The target was a phasin domain-containing protein from Xylophilus.

Target sequence: MDARNPDEAWVSRQEFLEWKALIDRNNQLQNRAWEQSTALAQRLATQLQATEYAVHAMLQVAPDLESVADSYLTSMDKVADILPEHAAERYRDAFQAMHAMMLAEINRRMVRCRD

Starting binder sequence: LKEHLKELRKEVEAHIKNILKNKGVEDADDVMDSVDDMWDKIEDLVDEGLDAESIAQIIADLQAIRAILLYYAEHA

Computed backbone of the complex, before any changes:
């Protein structure tokens, strides 16, 4: 059997194509697993955020929302020892957005009371 | 609200733990301890009643847990 047989070269190309297809399939499976984990994290984050807003809605009957907003602000650095600075900054941005909602409700109460 | 928070806790903690394991995070136990402490506080505040200050702290703790989840999910 001649080792330089053109049929051997052809078989070698076929084995390369099969090997490449296996690698491509494995990459697709890994990408799907990553997408599923990211999608689950985003769904849970949405549920957390919806819960935050539902609990915030309970503040609409609070008699001293200004004091509550001040107390809330003291927790702004809660994750500083847990997350690196760039991730802690995103937390502060979301934290300040919720604080702005409290301030908007305070302003709405002042408008209602002017009459 | 307590039952919703218990169900959400179960899913969120399980997924954070799974992410930390898959990424080989060295301080995974410390992160999970922090998340457990925050969630324990949320549940205690609900049991004490939902006065305005407790509501503010529950929101802060939920936001912190969400930030931790998203940070590790992004593999930042």
């Amino acid at each position: 059997m001649d080792a330089r047989n053109p049929d051997e070269a052809w078989v070698s190309r076929q084995e390369f194509l099969e090997w490449k297809a296996l690698i491509d399939r494995n990459n697709q499976l890994q990408n799907r697993a990553w997408e599923q984990s990211t999608a689950l994290a985003q769904r849970l984050a949405t549920q957390l955020q919806a819960t935050e807003y539902a609990v915030h809605a309970m503040l609409q009957v609070a008699p001293d929302l200004e004091s509550v907003a001040d107390s809330y602000l003291t927790s702004m650095d809660k994750v500083a020892d847990i997350l690196p600075e760039h991730a802690a900054e995103r937390y502060r941005d979301a934290f300040q957005a919720m604080h702005a909602m409290m301030l908007a409700e305070i302003n709405r109460r002042m408008v209602r009371c002017r009459d | 609200l307590k039952e919703h928070l218990k169900e959400l806790r179960k899913e969120v903690e399980a997924h954070i733990k799974n992410i930390l394991k898959n990424k080989g995070v060295e301080d995974a136990d410390d992160v999970m301890d922090s998340v457990d402490d925050m969630w324990d506080k949320i549940e205690d505040l609900v049991d004490e009643g939902l006065d305005a200050e407790s509501i503010a702290q529950i929101i802060a703790d939920l936001q912190a847990i969400r930030a931790i989840l998203l940070y590790y999910a992004e593999h930042a």

All structures and binding effects described here were predicted by computation, and none was measured in an experiment.

## Variant 1: A67W and I68L

In the binder's third helix, A67 rested against target Y91, and I68 against target I82 and L83. Mutating both gave a predicted loss, so the starting sequence remained the working design. The variant could not be placed reliably on the target. Tryptophan may have been too bulky for an alanine's space, although the leucine could also have contributed.

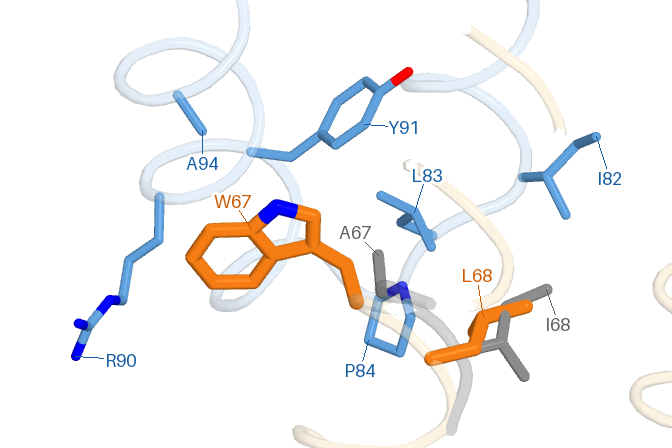
A67W and I68L near target I82, L83 and Y91, with old side chains in gray, new ones in orange and target residues in blue. Each close-up shows one of several predicted models, with close polar atoms joined by dashes; a bond that most other predictions lack is treated as absent in the text.

## Variant 2: I68K and Y71T

Binder I68 and Y71 covered a nonpolar stretch of the target, I68 touching I82 and L83, and Y71 touching L83, P84 and A87. The pair of mutations was computed to be highly unfavorable and was discarded. No dependable binding mode emerged. Adding a charge while removing an aromatic ring probably suited this hydrophobic surface poorly.

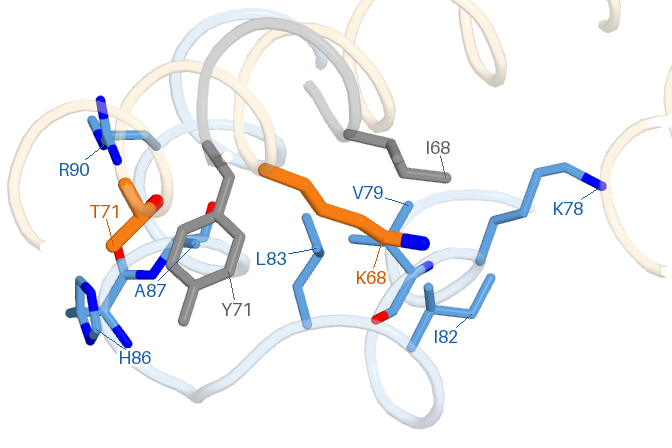
I68K and Y71T, overlaid on the earlier design's pose, near target I82, L83 and A87.

## Variant 3: L8F and E11Q

On the binder's first helix, L8 contacted target Q47 and L48, while E11 lay against target L44. These mutations were predicted to strengthen binding, and both entered the working design.

F8 kept the leucine's partners and also reached L44, which Q11 now only grazed. Elsewhere, binder Q57 gained a hydrogen bond to the backbone of target S71, and binder V12 lost contact with L48. The larger ring may have covered the two target leucines better, but removing the glutamate's charge could also have helped.

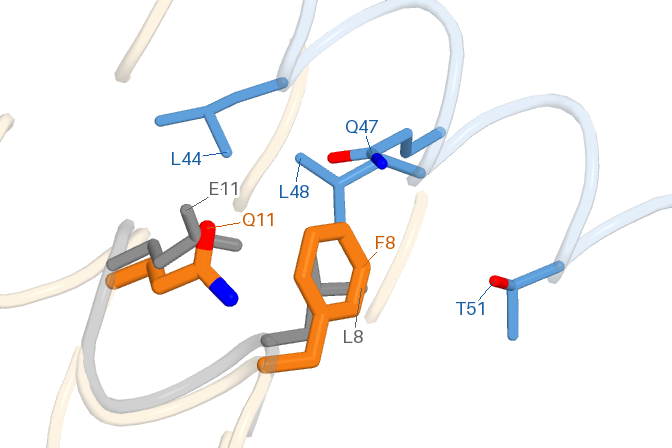
L8F and E11Q beside target L44, Q47, L48 and T51.

## Variant 4: I55L

Binder I55, early in the third helix, sat against target V55, M58 and L59. Changing it to leucine produced a predicted gain and was carried forward. L55 touched the same three residues, and binder L50 lost its contact with M58, so the contacts alone did not explain the gain. Leucine branches farther from the backbone than isoleucine, which may have suited both the helix and this patch.

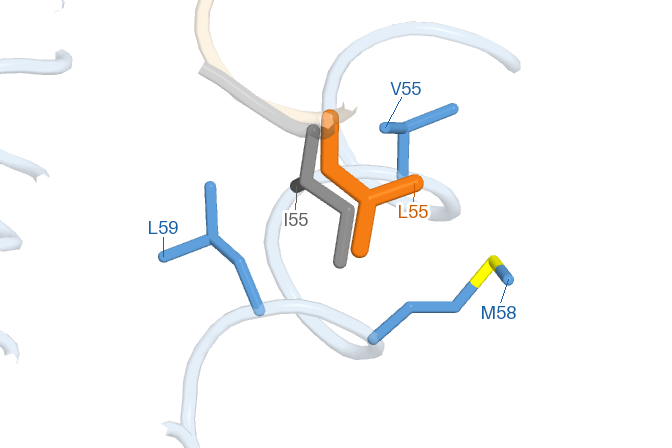
I55L against target V55, M58 and L59.

## Variant 5: Y71R and A73L

Binder Y71 lay on target L83, P84 and A87, whereas A73 only brushed target W34, T38 and A41. Together the mutations were predicted to weaken binding sharply, and neither was kept. The modelled complex was too uncertain to interpret. Arginine may have been a poor substitute for a ring on nonpolar surface, particularly with the target's positively charged R90 nearby.

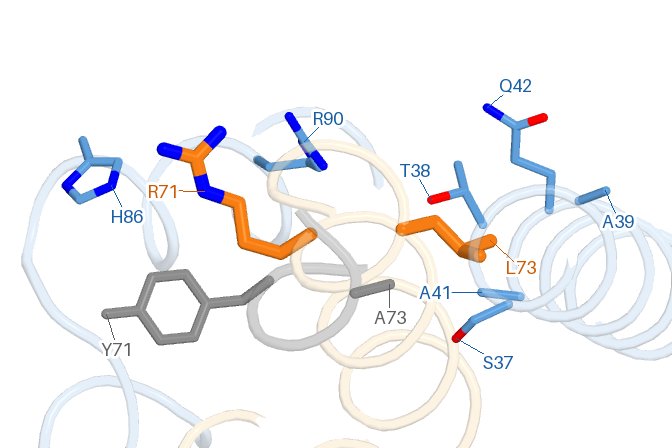
Y71R and A73L, superimposed on the earlier design's pose, near target T38, A41, H86 and R90.

## Variant 6: A52F and I68P

Binder A52 touched target V68, and I68 touched target I82 and L83. A large predicted loss followed, leaving the working design unchanged. No credible pose was found. Proline lacks the backbone hydrogen needed within a helix and probably distorted this one, while phenylalanine may have crowded its near end.

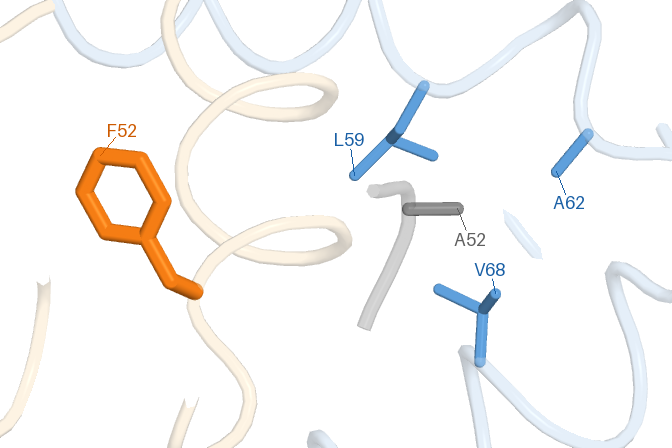
A52F, laid over the earlier design's pose, near target L59, A62 and V68.

## Variant 7: L55V and D61W

Binder L55 contacted target V55, M58 and L59, and D61 formed a salt bridge with target K78. This variant was predicted to diminish binding greatly and was set aside.

The shorter valine no longer reached M58, although binder L50 regained that contact. W61 exchanged the salt bridge for packing against target K78, V79 and I82, and binder I68 replaced Y71 against target P84. Thinner packing at position 55, excess bulk at 61, or both could have been responsible.

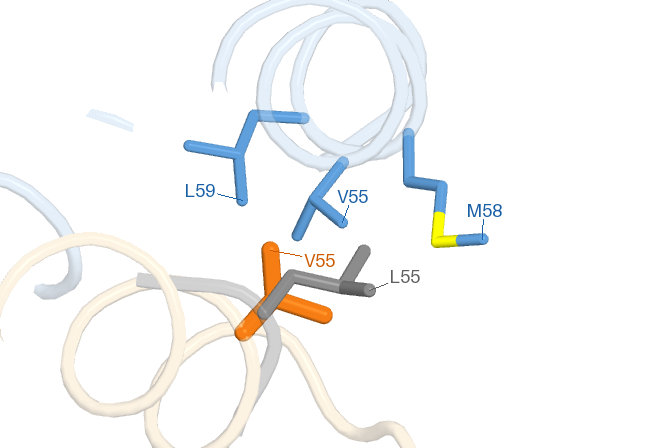
L55V beside target V55, M58 and L59.

## Variant 8: I58E

Binder I58, in the third helix, packed against target V55. Glutamate here was computed to be strongly unfavorable and was not adopted. The prediction no longer settled on a trustworthy complex. Because this was a single mutation, it pointed directly to position 58, where a carboxylate probably lost hydration with no compensation from the neighboring valine.

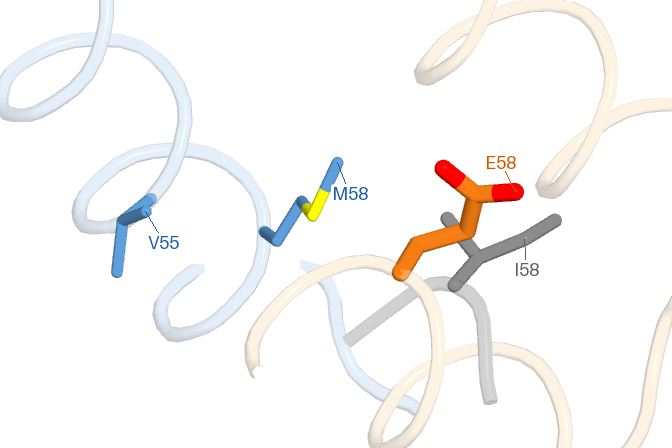
I58E near target V55 and M58.

## Variant 9: L55F and Y71L

Binder L55 met target V55, M58 and L59, while Y71 met target L83, P84 and A87. The result was a large predicted loss, and the working design stood. F55 retained all three partners, and L71 kept P84 and A87 but traded L83 for H86. Such similar contacts did not readily explain the loss. The ring may have fitted poorly at 55 or been missed at 71.

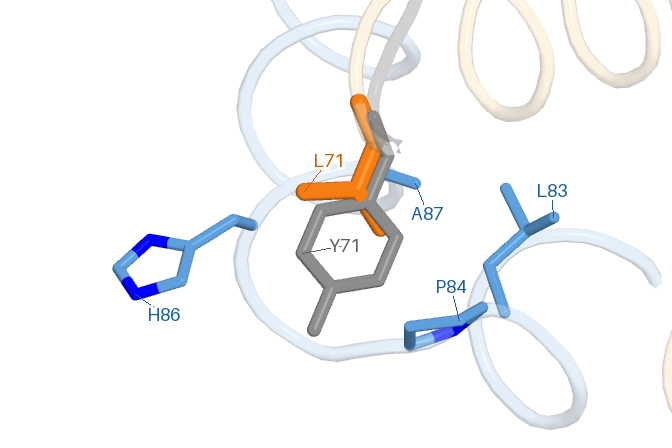
Y71L with target L83, P84, H86 and A87.

## Variant 10: Q63H and A73S

Binder Q63 packed against target E52 and Y91 and made hydrogen bonds to target Y72 and the backbone of A94. Binder A73 had only glancing contact with target W34, T38 and A41. The mutations were predicted to weaken binding severely and were dropped. The binder's placement became uncertain. Histidine probably could not reproduce glutamine's two hydrogen bonds, and serine may also have made the helix less stable.

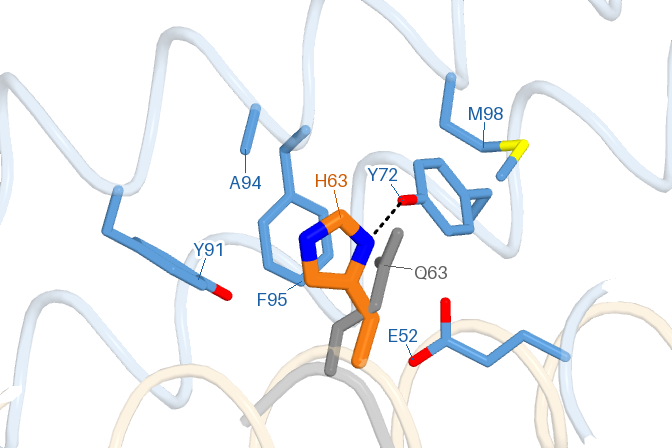
Q63H among target E52, Y72, Y91 and A94.

## Variant 11: A73L

This time binder A73, at the margin of target W34, T38 and A41, was mutated alone. Leucine was computed to be unfavorable, so alanine stayed. L73 packed against T38 and A41, and binder K23 gained contact with W34, yet the added contacts did not pay off, perhaps because space was tight. The loss was smaller than in variant 5, suggesting that Y71R had done additional harm there.

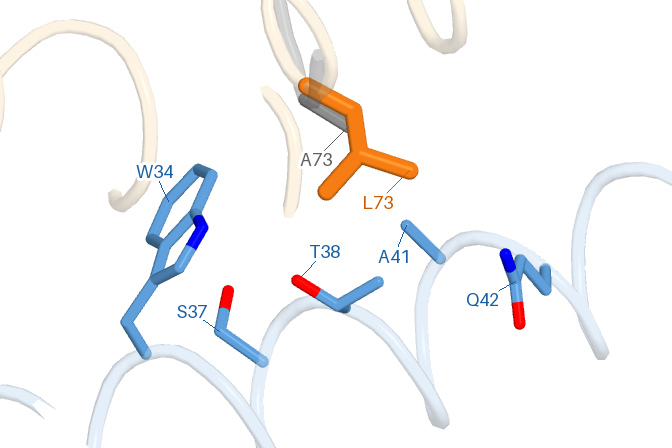
A73L facing target W34, T38 and A41.

## Variant 12: A56V

Binder A56, in the third helix, lay against target Y72. Valine was predicted to diminish binding substantially and was rejected. V56 touched target L59 and V68 as well as Y72. The likely explanation was that a methyl group already filled the space, so a branched side chain, also less suited to a helix, held the surfaces in a poorer fit.

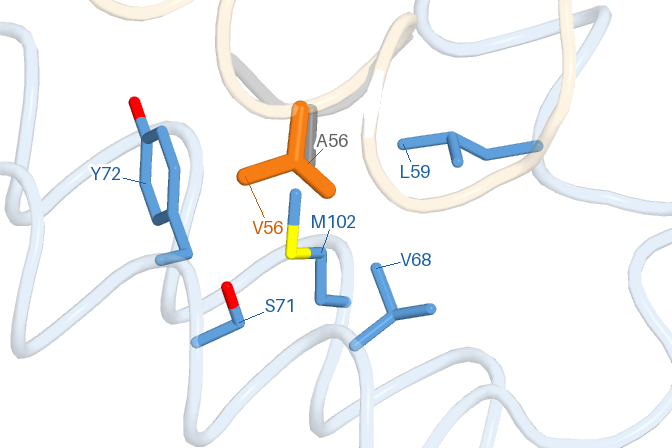
A56V among target L59, V68 and Y72.

## Variant 13: K23F

Binder K23, late in the first helix, made only slight contact with target W34. The mutation brought a predicted loss, and lysine was retained. F23 did pack against W34, so the contacts left the result unexplained. A ring at this peripheral site may have remained too exposed to repay the removal of a soluble side chain.

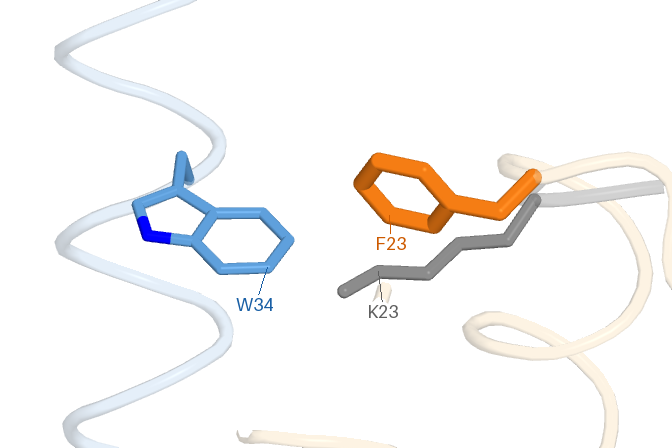
K23F next to target W34.

## Variant 14: I19Q and M38F

Binder I19, in the first helix, skimmed target S37, and M38, in the second, skimmed target K78 and I82. This combination was computed to be very unfavorable and went no further. It yielded no reliable complex. Since both original residues had little target contact, the mutations may have disturbed packing between the binder's own helices.

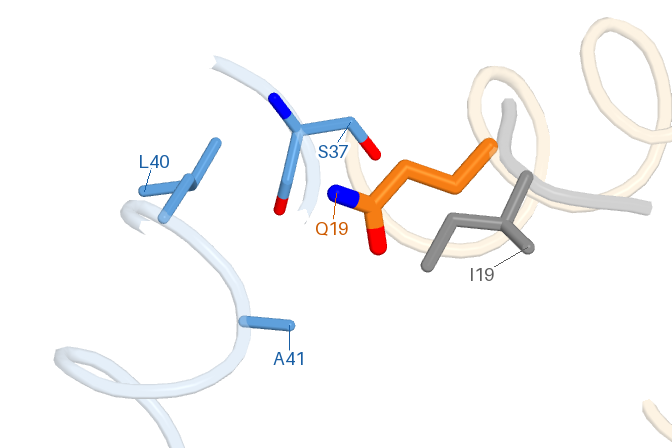
I19Q, placed on the earlier design's pose, near target S37, L40 and A41.

## Variant 15: F8I and L69R

Binder F8 packed against target Q47 and L48, and L69 against target A41, L44 and A45. Replacing them was predicted to weaken binding greatly, so both were preserved. The variant's position on the target was unresolved. Arginine probably clashed chemically with L69's wholly nonpolar site, and isoleucine may have covered less surface than the ring.

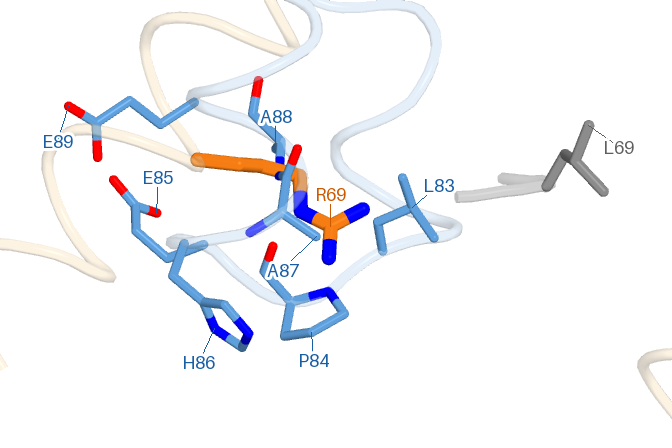
L69R, overlaid on the earlier design's pose, with target residues L83 through E89.

## Variant 16: H15M and A56S

Binder H15 formed a hydrogen bond to the backbone of target S37 and packed against S37, L40, A41 and L44. Binder A56 touched target Y72. The predicted loss was large, and the working design was unaltered.

M15 kept the nonpolar contacts but lost S37, while S56 only grazed target V68, Y72 and M102. Binder Q63 and A64 lost contact with target Y91, and binder D51 approached the like-charged target D64. New contacts from binder Q11 to target L44 and binder V31 to target I82 apparently did not compensate. Either mutation could have loosened the fit.

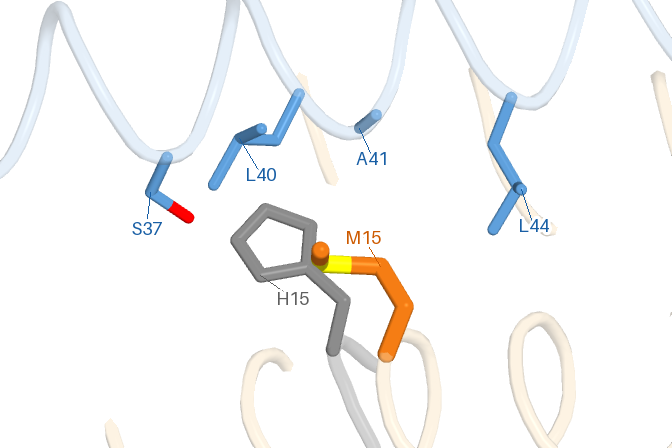
H15M beside target S37, L40, A41 and L44.

## Variant 17: Q57Y and Q63Y

Both binder glutamines made hydrogen bonds, Q57 to target S75 and the S71 backbone, and Q63 to target Y72 and the A94 backbone. Two tyrosines were predicted to diminish binding sharply and were not retained. No convincing binding mode remained. The rigid rings were probably too large to preserve these bonds, though their separate effects were unknown.

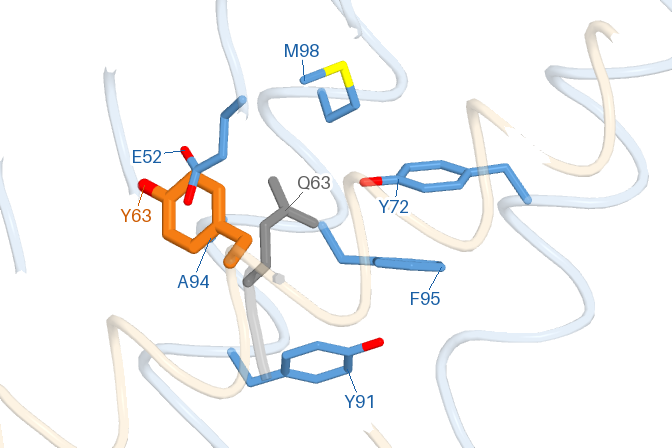
Q63Y among target E52, Y72, Y91 and A94.

## Variant 18: K17R and D61N

Binder K17, in the first helix, had no consistent target contact, while D61 formed a salt bridge with target K78. The pair was predicted to boost binding and joined the working design.

R17 still made no persistent contact, and N61 gave up the salt bridge, only brushing target V79. The binder's second helix gained contacts with the target: V31 with P84, M38 with L83, and S34 through a hydrogen bond to the I82 backbone. Binder Y71 lost P84. A neutral residue of similar size at 61 may have let this region settle closer, but a contribution from R17 could not be excluded.

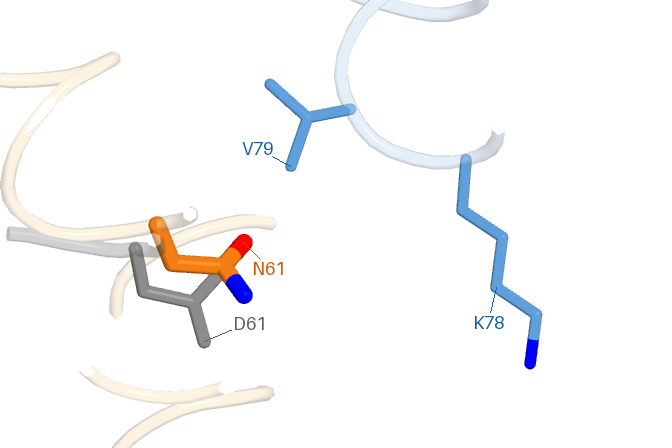
D61N near target K78 and V79.

## Variant 19: Q63T and Y71F

Binder Q63 packed against target E52, Y91 and A94, with hydrogen bonds to Y72 and the A94 backbone. Binder Y71 now rested on target H86. The mutations were computed to be markedly unfavorable and were left out.

T63 still touched Y91 and A94 and formed a hydrogen bond to E52, but lost both original bonds. F71 contacted H86 and A87, while binder E53 lost its packing on target V68 and its backbone hydrogen bond to target S71. Threonine's short reach was a plausible cause, although removal of the tyrosine hydroxyl was not tested separately.

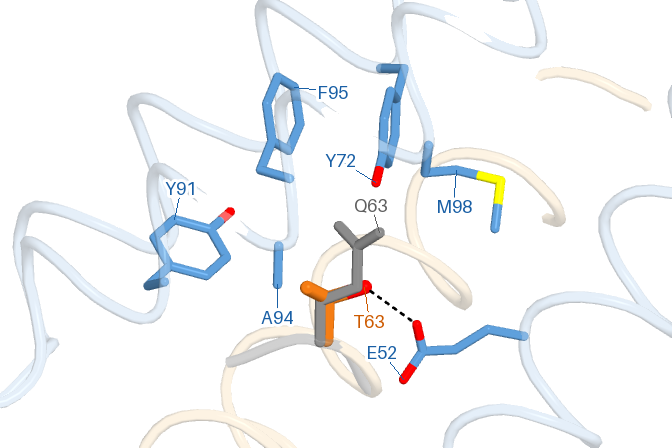
Q63T among target E52, Y72, Y91 and A94.

## The final design

Variant 18 was the best overall. It carried L8F, E11Q, K17R, I55L and D61N, and showed a large predicted gain over the starting binder, with a confidently modelled interface.

Final binder sequence: LKEHLKEFRKQVEAHIRNILKNKGVEDADDVMDSVDDMWDKIEDLVDEGLDAESLAQIIANLQAIRAILLYYAEHA

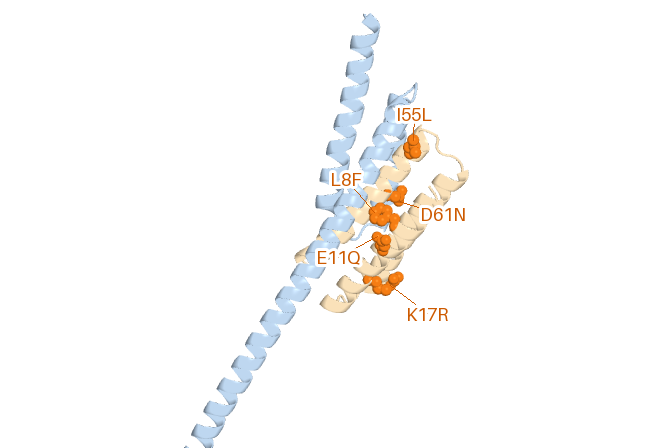
The final complex, with the target in pale blue, the binder in pale orange and side chains that differ from the start as orange spheres.

## What the predictions favored

The predictions favored a third helix with closely fitted nonpolar side chains: binder L55 against target V55, M58 and L59, a hydrophobic residue at 58, and small alanines at 56 and 73. Single mutations supported each of these choices. Paired mutations gave weaker support for keeping binder I68 by target L83 and P84, L69 by target A41, L44 and A45, and tyrosine at 71. Binder I59, L62 and the salt bridges from R66 to target E52 and E74 to target R90 also carried the modelled interface, but were never varied.

Among polar contacts, the predictions favored glutamine at binder position 63, reaching target Y72 and the A94 backbone, although it was only replaced alongside other mutations. The same caveat applied to F8 near target L48, H15 at target S37, and neutral N61, whose variant did better without the K78 salt bridge.

The changes to avoid, by these predictions, were charge against nonpolar patches, proline within the main binding helix, and extra bulk at closely fitted alanines. More contacts alone were no guide, since A56V, A73L and K23F each added some and each was predicted to weaken binding.